User: What is the target, and where does the nanobody sit on it?

Target sequence: MRRYVLGPHFVRDFRALEALMSPADMETFDALLAAIVRDPESPQRVPSFYDPIRPSWLRRADPFLVHYAFNAERDEVAFLNLFRRR

Starting nanobody sequence: EVQLAESGGGLVEPGGSLRLSCAASGRLSLLDNYGWGRQAPGKQRELVATIELFSLTSYVDSVKGRFTISRDNAKNTVYLQMNSLKPEDTAVYYCNAVRVTDGGLSYESWGQGTQVTVSS

Predicted structure:
């Protein structure tokens, strides 16, 4: 499996949201993260404008939106932020 | 933190099977690592199986192919299926949870343990 790291804001975002997650939410979230790690250059990703110098991306599986970066040289995904729309 | 309670231990013949259960007092968390450790008399506790994000599992070589860790988020339970048991598997088995943090801090919890005895 490709390397990944959990950024400090991502961990904080998750901990703030985890009490509200149903088991189905947990399955959706786990599957979204796995999809990002499996294919970080998926055409389903959308550019993020968080940092104009360092490219980053968004992937969505309702109700979750995940902000991440991919370092191709290290073959590593960095999870940066997590948002929930409901 | 998560409180953990093990069950399913017992006495079994070599070659037999047991399934251990670890009930969490709250919800299982996707970013926490769960596992099973064991401690035989006169030995240090060793972590023998872990499960983390994406249901990624790791095993020590001595149990690979014989033990399977799994989790059921709806039941807030972690399992250890132990097959082809050997006398050297005799130990107290402990459920383990580790909260992964970005600051290098880890909060580790262990259950009370359940005895597994494999006797010839």
């Amino acid at each position: 499996m490709r390397r990944y790291v959990l950024g400090p804001h991502f961990v904080r975002d998750f901990r703030a949201l985890e009490a509200l997650m149903s088991p189905a939410d947990m399955e959706t979230f786990d599957a979204l993260l796995a999809a990002i790690v499996r294919d970080p250059e998926s055409p389903q990703r959308v550019p993020s404008f968080y940092d104009p110098i360092r490219p980053s991306w968004l992937r969505r599986a309702d109700p979750f939106l995940v902000h991440y970066a991919f370092n191709a040289e290290r073959d590593e995904v960095a999870f940066l932020n997590l948002f929930r729309r409901r | 933190e998560v409180q953990l309670a093990e069950s399913g231990g017992g006495l079994v013949e070599p070659g037999g099977s047991l399934r251990l259960s670890c009930a969490a007092s709250g919800r299982l968390s996707l970013l926490d690592n769960y596992g099973w450790g064991r401690q035989a008399p006169g030995k240090q506790r060793e972590l023998v199986a872990t499960i983390e994000l994406f249901s990624l599992t790791s095993y020590v070589d001595s149990v690979k192919g014989r033990f399977t860790i799994s989790r059921d988020n709806a039941k807030n339970t972690v399992y250890l299926q132990m097959n082809s048991l050997k006398p050297e598997d005799t130990a107290v088995y402990y459920c383990n949870a580790v909260r992964v943090t970005d600051g290098g801090l880890s909060y580790e919890s262990w259950g009370q343990g359940t005895q597994v005895t494999v006797s010839s």

Reply: The target is a RelE/ParE family toxin from a type II toxin-antitoxin system of a Deltaproteobacteria bacterium. Its site is largely helical, with hydrophobic residues such as F14, M26, L33 and V37, charged R15 and E18, and Y4 and L6 from a strand. All structures and binding effects here are computed and would need confirming by experiment. Numbering runs sequentially along each chain, with no antibody scheme.

User: Does mutating the binder with N33T and D102G leave binding intact?

Reply: Yes, and it is predicted to improve it. Binder position 33 makes no stable contact either way. D102 grazes target P8 and R12, while G102 grazes P8 and V11. Elsewhere, binder E52 gains a hydrogen bond to target Y4, and three backbone-mediated hydrogen bonds disappear. Neither mutation can be credited alone. Both enter the parent sequence, the best design so far and the basis of each new mutant.

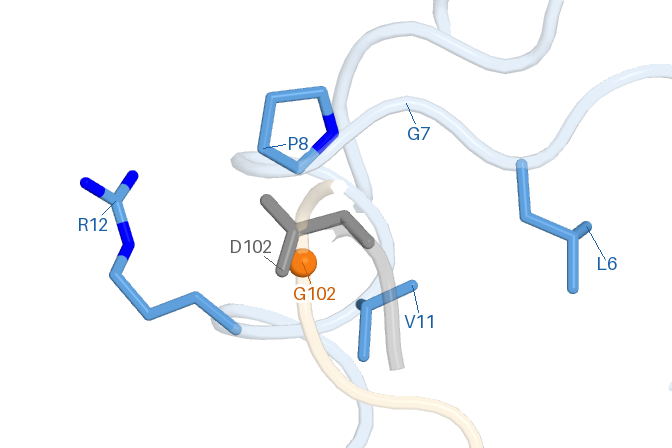
D102G is shown by target P8, V11 and R12, with the old side chain gray, the new one orange and target residues blue. The close-ups each come from a single predicted structure, whose polar contacts are dashed; the text follows the consensus of the predictions, so the two can differ.

User: Were the binder to carry R99W, how would it fare against the parent sequence?

Reply: Far worse, by prediction. Binder R99 lies against target R15, despite their like charges, and forms a salt bridge with target E18. Tryptophan still rests on R15 but cannot pair with the acid, which may explain the drop. The binder's E52 also loses its bond to target Y4. R99 stays.

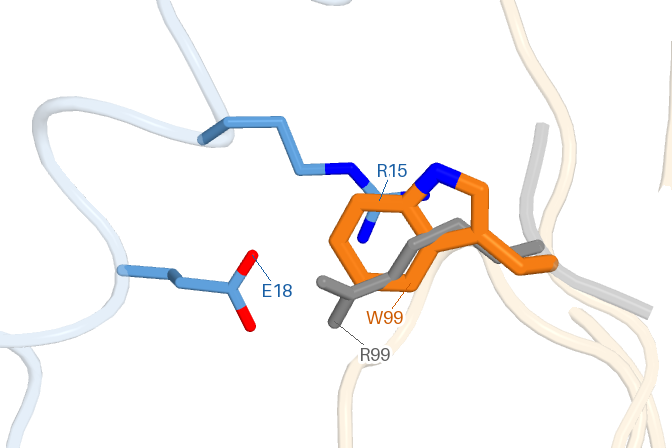
R99W is shown beside target R15 and E18.

User: Is L53F with G103Y deleterious to binding?

Reply: Yes, the predicted harm is large, so neither is kept. Binder F53 meets target Y4 and L33 just as leucine does, and position 103 has no lasting contact before or after. The contacts leave this loss unexplained.

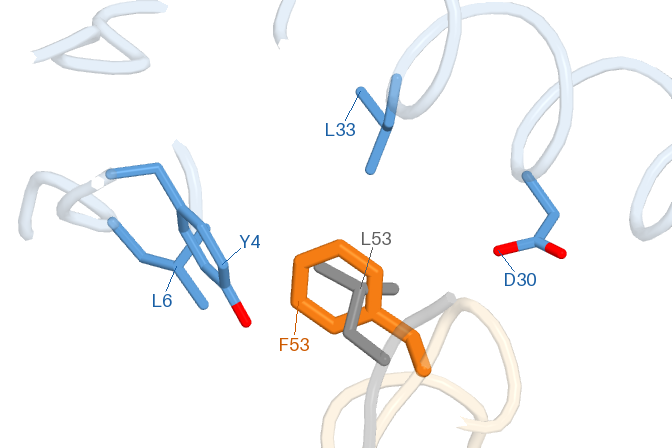
L53F is shown among target Y4, L6, D30 and L33.

User: What is the expected outcome of F54K, V100E and G103Y together?

Reply: Probably much diminished binding in the model, so the parent sequence stands. Binder F54 nestles against target M1, Y4, L33, A34 and V37, whereas lysine offers only a backbone hydrogen bond to D30. Binder E100 keeps valine's backbone bond to target R15 and adds contact with L6, and Y103 reaches target P8. Replacing a ring on a hydrophobic patch with a charge plausibly outweighs those gains, though its effect is not isolated.

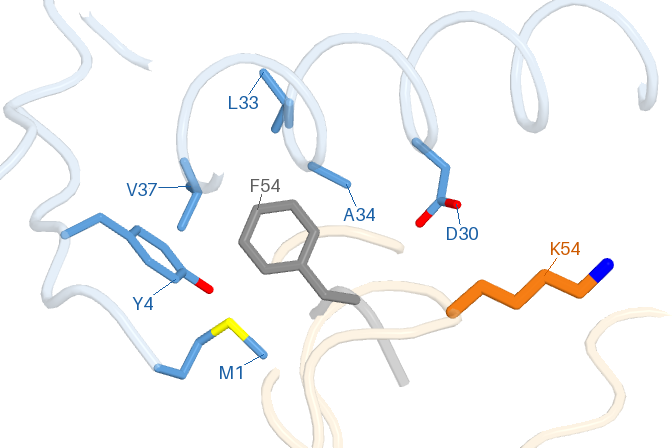
F54K is shown with target M1, Y4, D30, L33, A34 and V37.

User: Is binding diminished in the mutant carrying L53F and F54L?

Reply: Yes, predicted binding falls sharply, and the swap is dropped. Binder F53 adds target L6 and F79 to its contacts with Y4 and L33. The smaller L54 keeps target L33, A34 and V37 but loses M1 and Y4. The patch seems to care where the ring sits, since overall composition is unchanged.

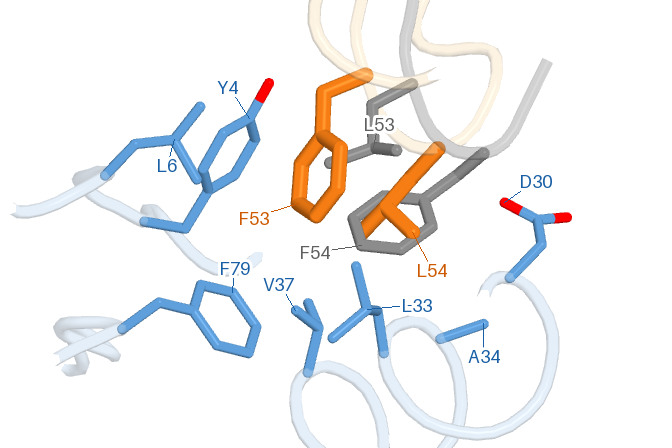
L53F and F54L are shown with target Y4, L6, L33, A34, V37 and F79.

User: State how D32I alters the interaction with the target.

Reply: The modelled interaction is greatly diminished. Binder D32 forms a salt bridge with target R15, and with isoleucine the nanobody cannot be placed reliably on the target. As this is a lone mutation, the charge pair looks like an anchor, though an effect on loop shape is also possible. D32 stays.

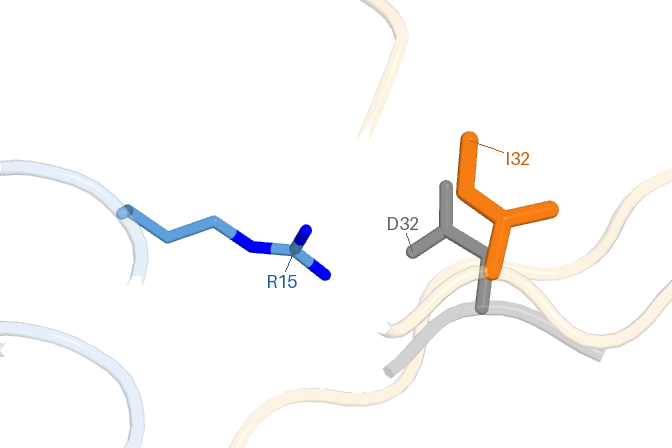
D32I is shown near target R15, with the mutant overlaid on the parent's pose.

User: Do L28F and T101S leave binding intact?

Reply: No, they are predicted to impair it, and both are set aside. Binder L28 has no stable contact, and phenylalanine merely brushes target E18. Binder position 101 skims target V11 as either threonine or serine. Such faint contacts give no clear cause.

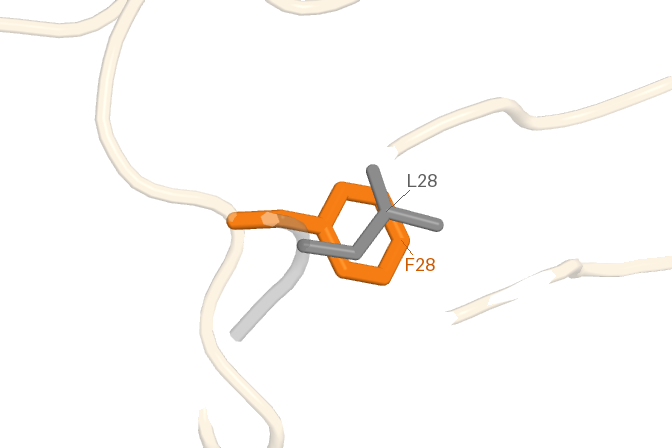
L28F is shown, with no target residue near enough to draw.

User: How would a binder carrying R99H compare with the parent sequence?

Reply: It is expected to bind far worse. Histidine holds neither arginine's packing against target R15 nor its salt bridge to E18. It is shorter and mostly uncharged, so together with the tryptophan result this suggests a need for arginine's reach and charge. R99 again stays.

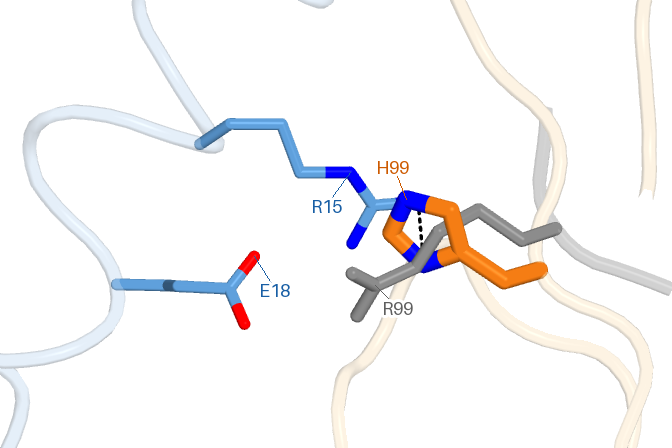
R99H is shown beside target R15 and E18.

User: Is the combination of R27K, L53F and L56I deleterious?

Reply: Yes, severely so in the prediction, and it is discarded. Each binder position keeps its target partners: 27 bonds to the M21 backbone, 53 sits against Y4 and L33, and 56 touches M1. That does not explain the loss. All three mutants containing L53F fare much worse, which casts suspicion on it, although it always has companions.

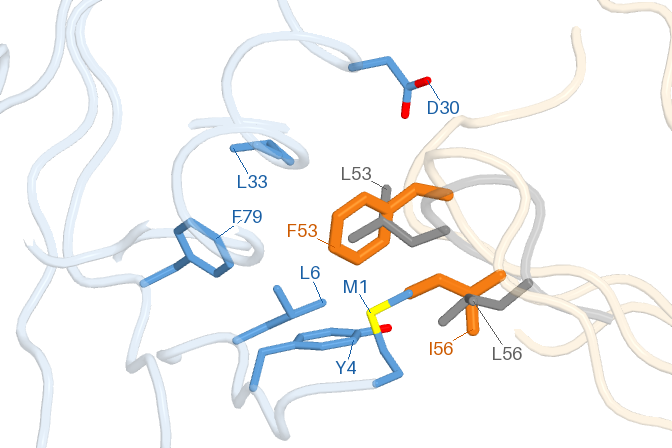
L53F and L56I are shown with target M1, Y4, L6 and L33.

User: What outcome is expected from G102T?

Reply: Weaker binding is predicted, so glycine remains. Binder G102 only grazes target P8 and V11, while threonine presses against V11 and R12. More contact is not automatically better: glycine outperforms threonine here and replaces aspartate in an improved mutant, so its small size or backbone freedom may suit this loop.

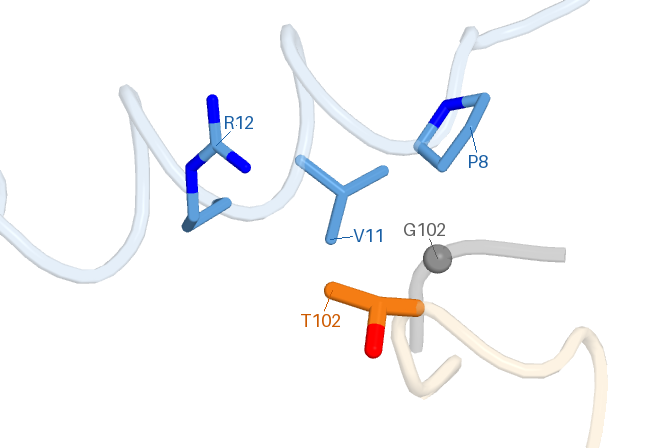
G102T is shown by target P8, V11 and R12.

User: Is binding diminished in the mutant with S29Y, L31V and T101S?

Reply: Yes, computed binding drops steeply, and none is retained. In the parent, binder S29 hydrogen-bonds to target R15 and E18, L31 lies against target L6 and F14, and T101 skims target V11. The mutant has no dependable bound arrangement. Tyrosine may crowd a polar spot and valine may fall short of its partners, but the causes cannot be separated.

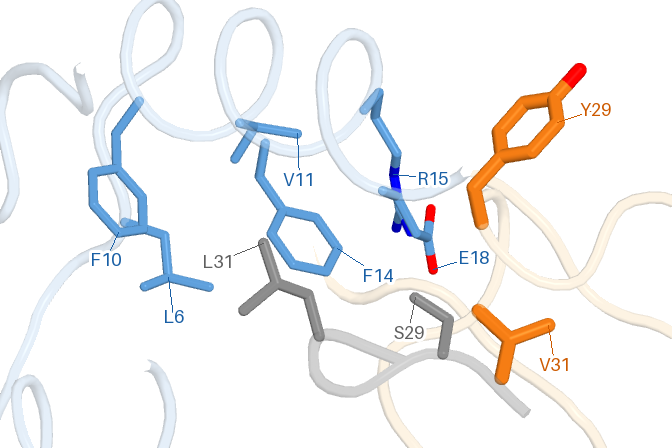
S29Y and L31V are overlaid on the parent's pose near target L6, F14, R15 and E18.

User: State how L31I with V100P alters the interaction.

Reply: It is predicted to be much weaker, leaving the parent sequence unchanged. Binder L31 normally contacts target L6 and F14, and the V100 backbone bonds to target R15, but this mutant yields no trustworthy placement. Either isoleucine's branching near the backbone or proline's rigidity could be responsible.

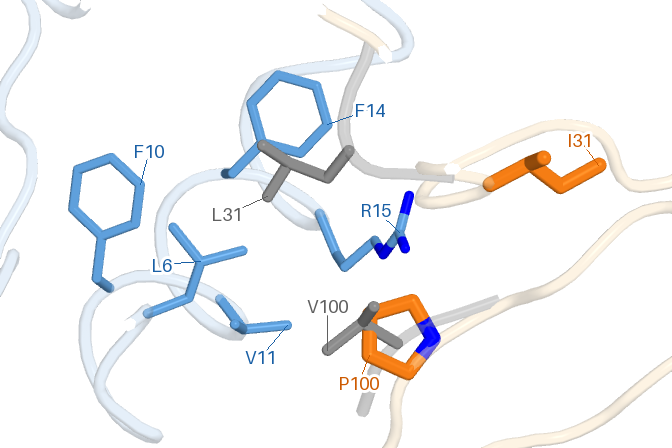
L31I and V100P are overlaid on the parent's pose near target L6, F10, V11, F14 and R15.

User: Does V100P alone leave binding intact?

Reply: Yes, and predicted binding improves, so it joins the parent sequence. Proline preserves the backbone hydrogen bond to target R15 and adds packing against V11, while binder L31 gains target F10. The ring may steady CDR3 in a useful shape. This points to L31I as the problem in the previous mutant, at least alongside proline.

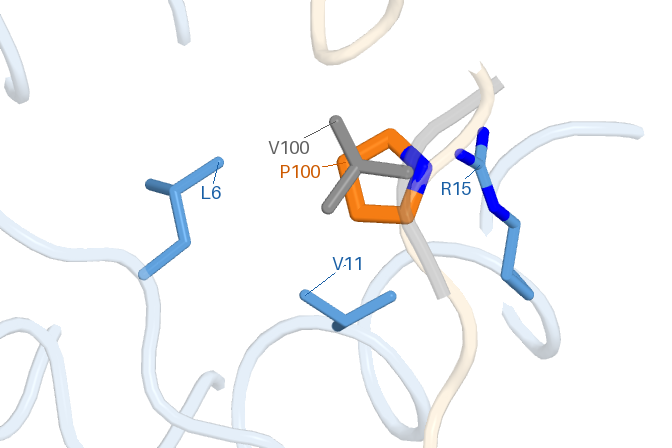
V100P is shown with target L6, V11 and R15.

User: Were the binder to carry S55G, G103N and Y107V, how would it fare?

Reply: Likely better than the parent sequence, the prediction says, and all three are carried forward. Binder positions 55 and 107 have no stable target contact before or after, and 103 just brushes target P8 in both forms. The contacts do not account for the gain, which might come from loop conformation.

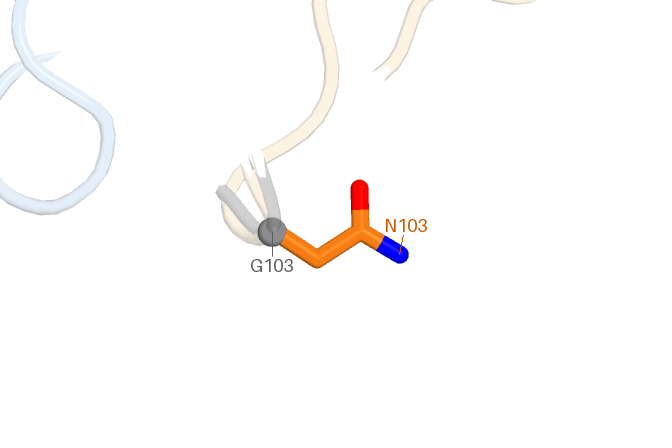
G103N is shown, with no target residue within drawing range.

User: Is S58N with L105S deleterious to binding?

Reply: No, it is predicted to be about neutral. Neither binder position engages the target consistently with its old or new side chain. With no advantage, the pair is not adopted.

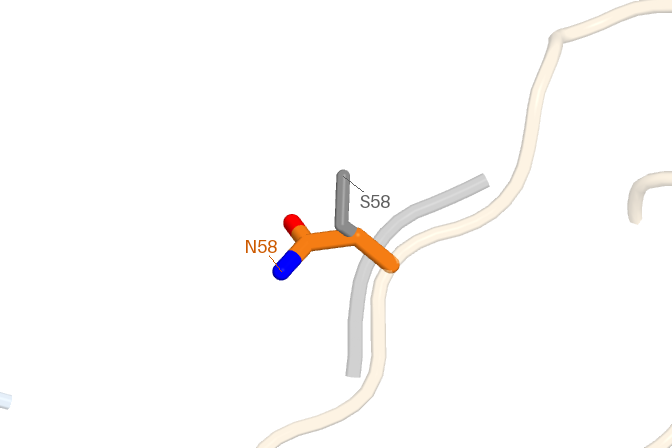
S58N is shown, with no target residue close enough to include.

User: What is the expected outcome of S58N by itself?

Reply: Modelled binding is essentially unchanged, and S58 stays. One small polar residue replaces another, and neither holds on to the target. By comparison with the previous mutant, L105S seems to matter little too.

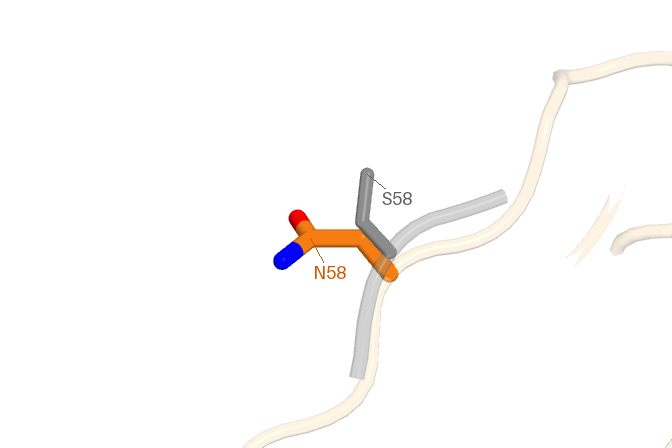
The single mutation S58N is shown, with no target residue near enough to appear.

User: Is binding diminished in the mutant with E52L, L53R and G104H?

Reply: Yes, by a large predicted margin, so it is not kept. Binder L52 cannot make glutamate's hydrogen bond to target Y4. Binder R53 touches and bonds to that tyrosine but lacks leucine's contact with target L33. Binder position 104 shifts from grazing target P8 to resting on V5. The lost glutamate bond and a charge beside the hydrophobic patch are both plausible causes.

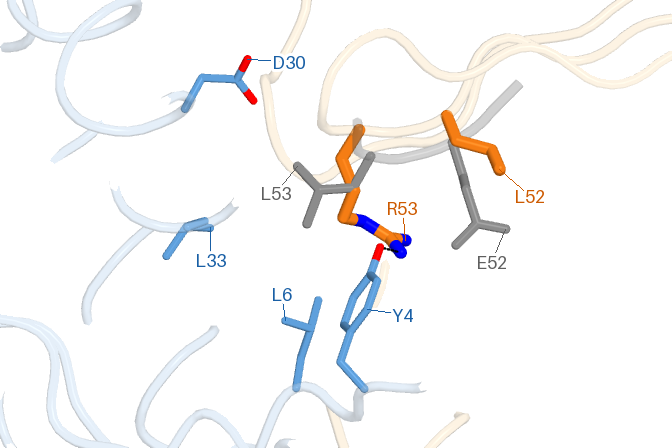
E52L and L53R are shown with target Y4, L6, D30 and L33.

User: State how E52R, F54L and G102K together alter the interaction.

Reply: The computed interaction is greatly diminished, and the parent sequence holds. Binder R52 still bonds to target Y4 and also leans on it, and L54 keeps phenylalanine's partners. Binder K102 settles against target R12, where glycine only skims P8, V11 and R12. The contacts reveal no obvious loss, though a smaller side chain at 54 or added positive charge, especially beside target R12, could be costly.

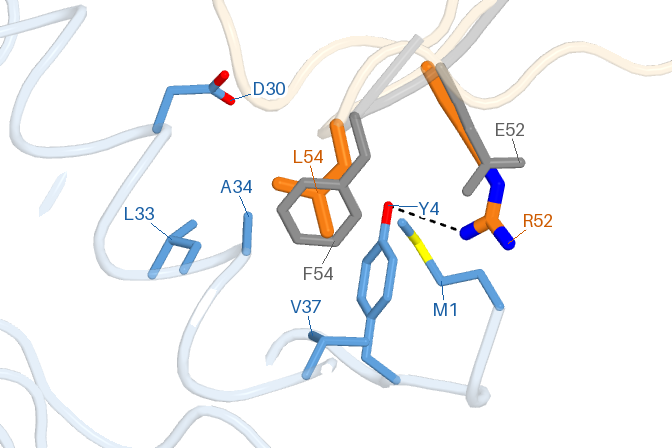
E52R and F54L are shown with target M1, Y4, L33, A34 and V37.

User: Which design is best overall?

Reply: The one carrying N33T, S55G, V100P, D102G, G103N and Y107V. It is predicted to bind far better than the starting nanobody, with a confidently modelled interface.

Final sequence: EVQLAESGGGLVEPGGSLRLSCAASGRLSLLDTYGWGRQAPGKQRELVATIELFGLTSYVDSVKGRFTISRDNAKNTVYLQMNSLKPEDTAVYYCNAVRPTGNGLSVESWGQGTQVTVSS

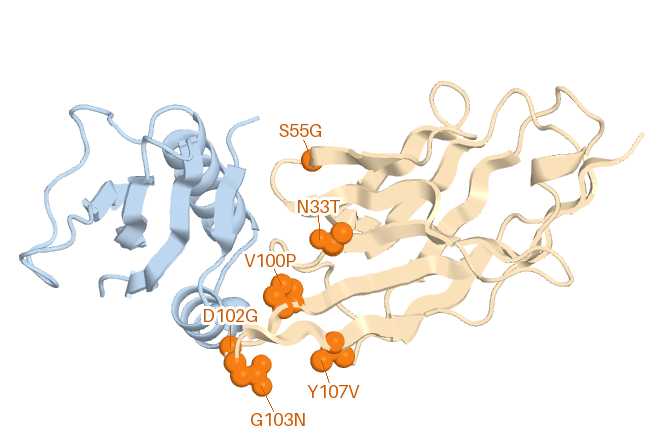
The whole final complex is shown with the target pale blue, the binder pale orange and side chains that differ from the start as orange spheres.

User: What does this target want from a binder?

Reply: The predictions favor closely fitted hydrophobic side chains alongside polar partners for target R15. In CDR2, that means leucine at 53 and phenylalanine at 54 over the patch around target Y4 and L33, with glutamate at 52 bonding to Y4. In CDR1, L30 covers target M26 and F29, and L31 fits against target L6, F10 and F14.

Around target R15 and E18, they favor an acid at binder position 32, a small hydrogen-bonding serine at 29 and arginine at 99, although that arginine's salt bridge to E18 is absent from the final model. CDR3 does best with proline at 100 and glycine at 102, while 58 and 105 tolerate the changes tried.

The predictions argue against removing the binder's charges at 32 and 99 or adding bulk at 102. Evidence from combined mutations also disfavors beta-branched residues at 31, a ring or charge at 53, and replacing the ring at 54. Even a conservative substitution that keeps every partner offers no assurance of keeping the predicted affinity.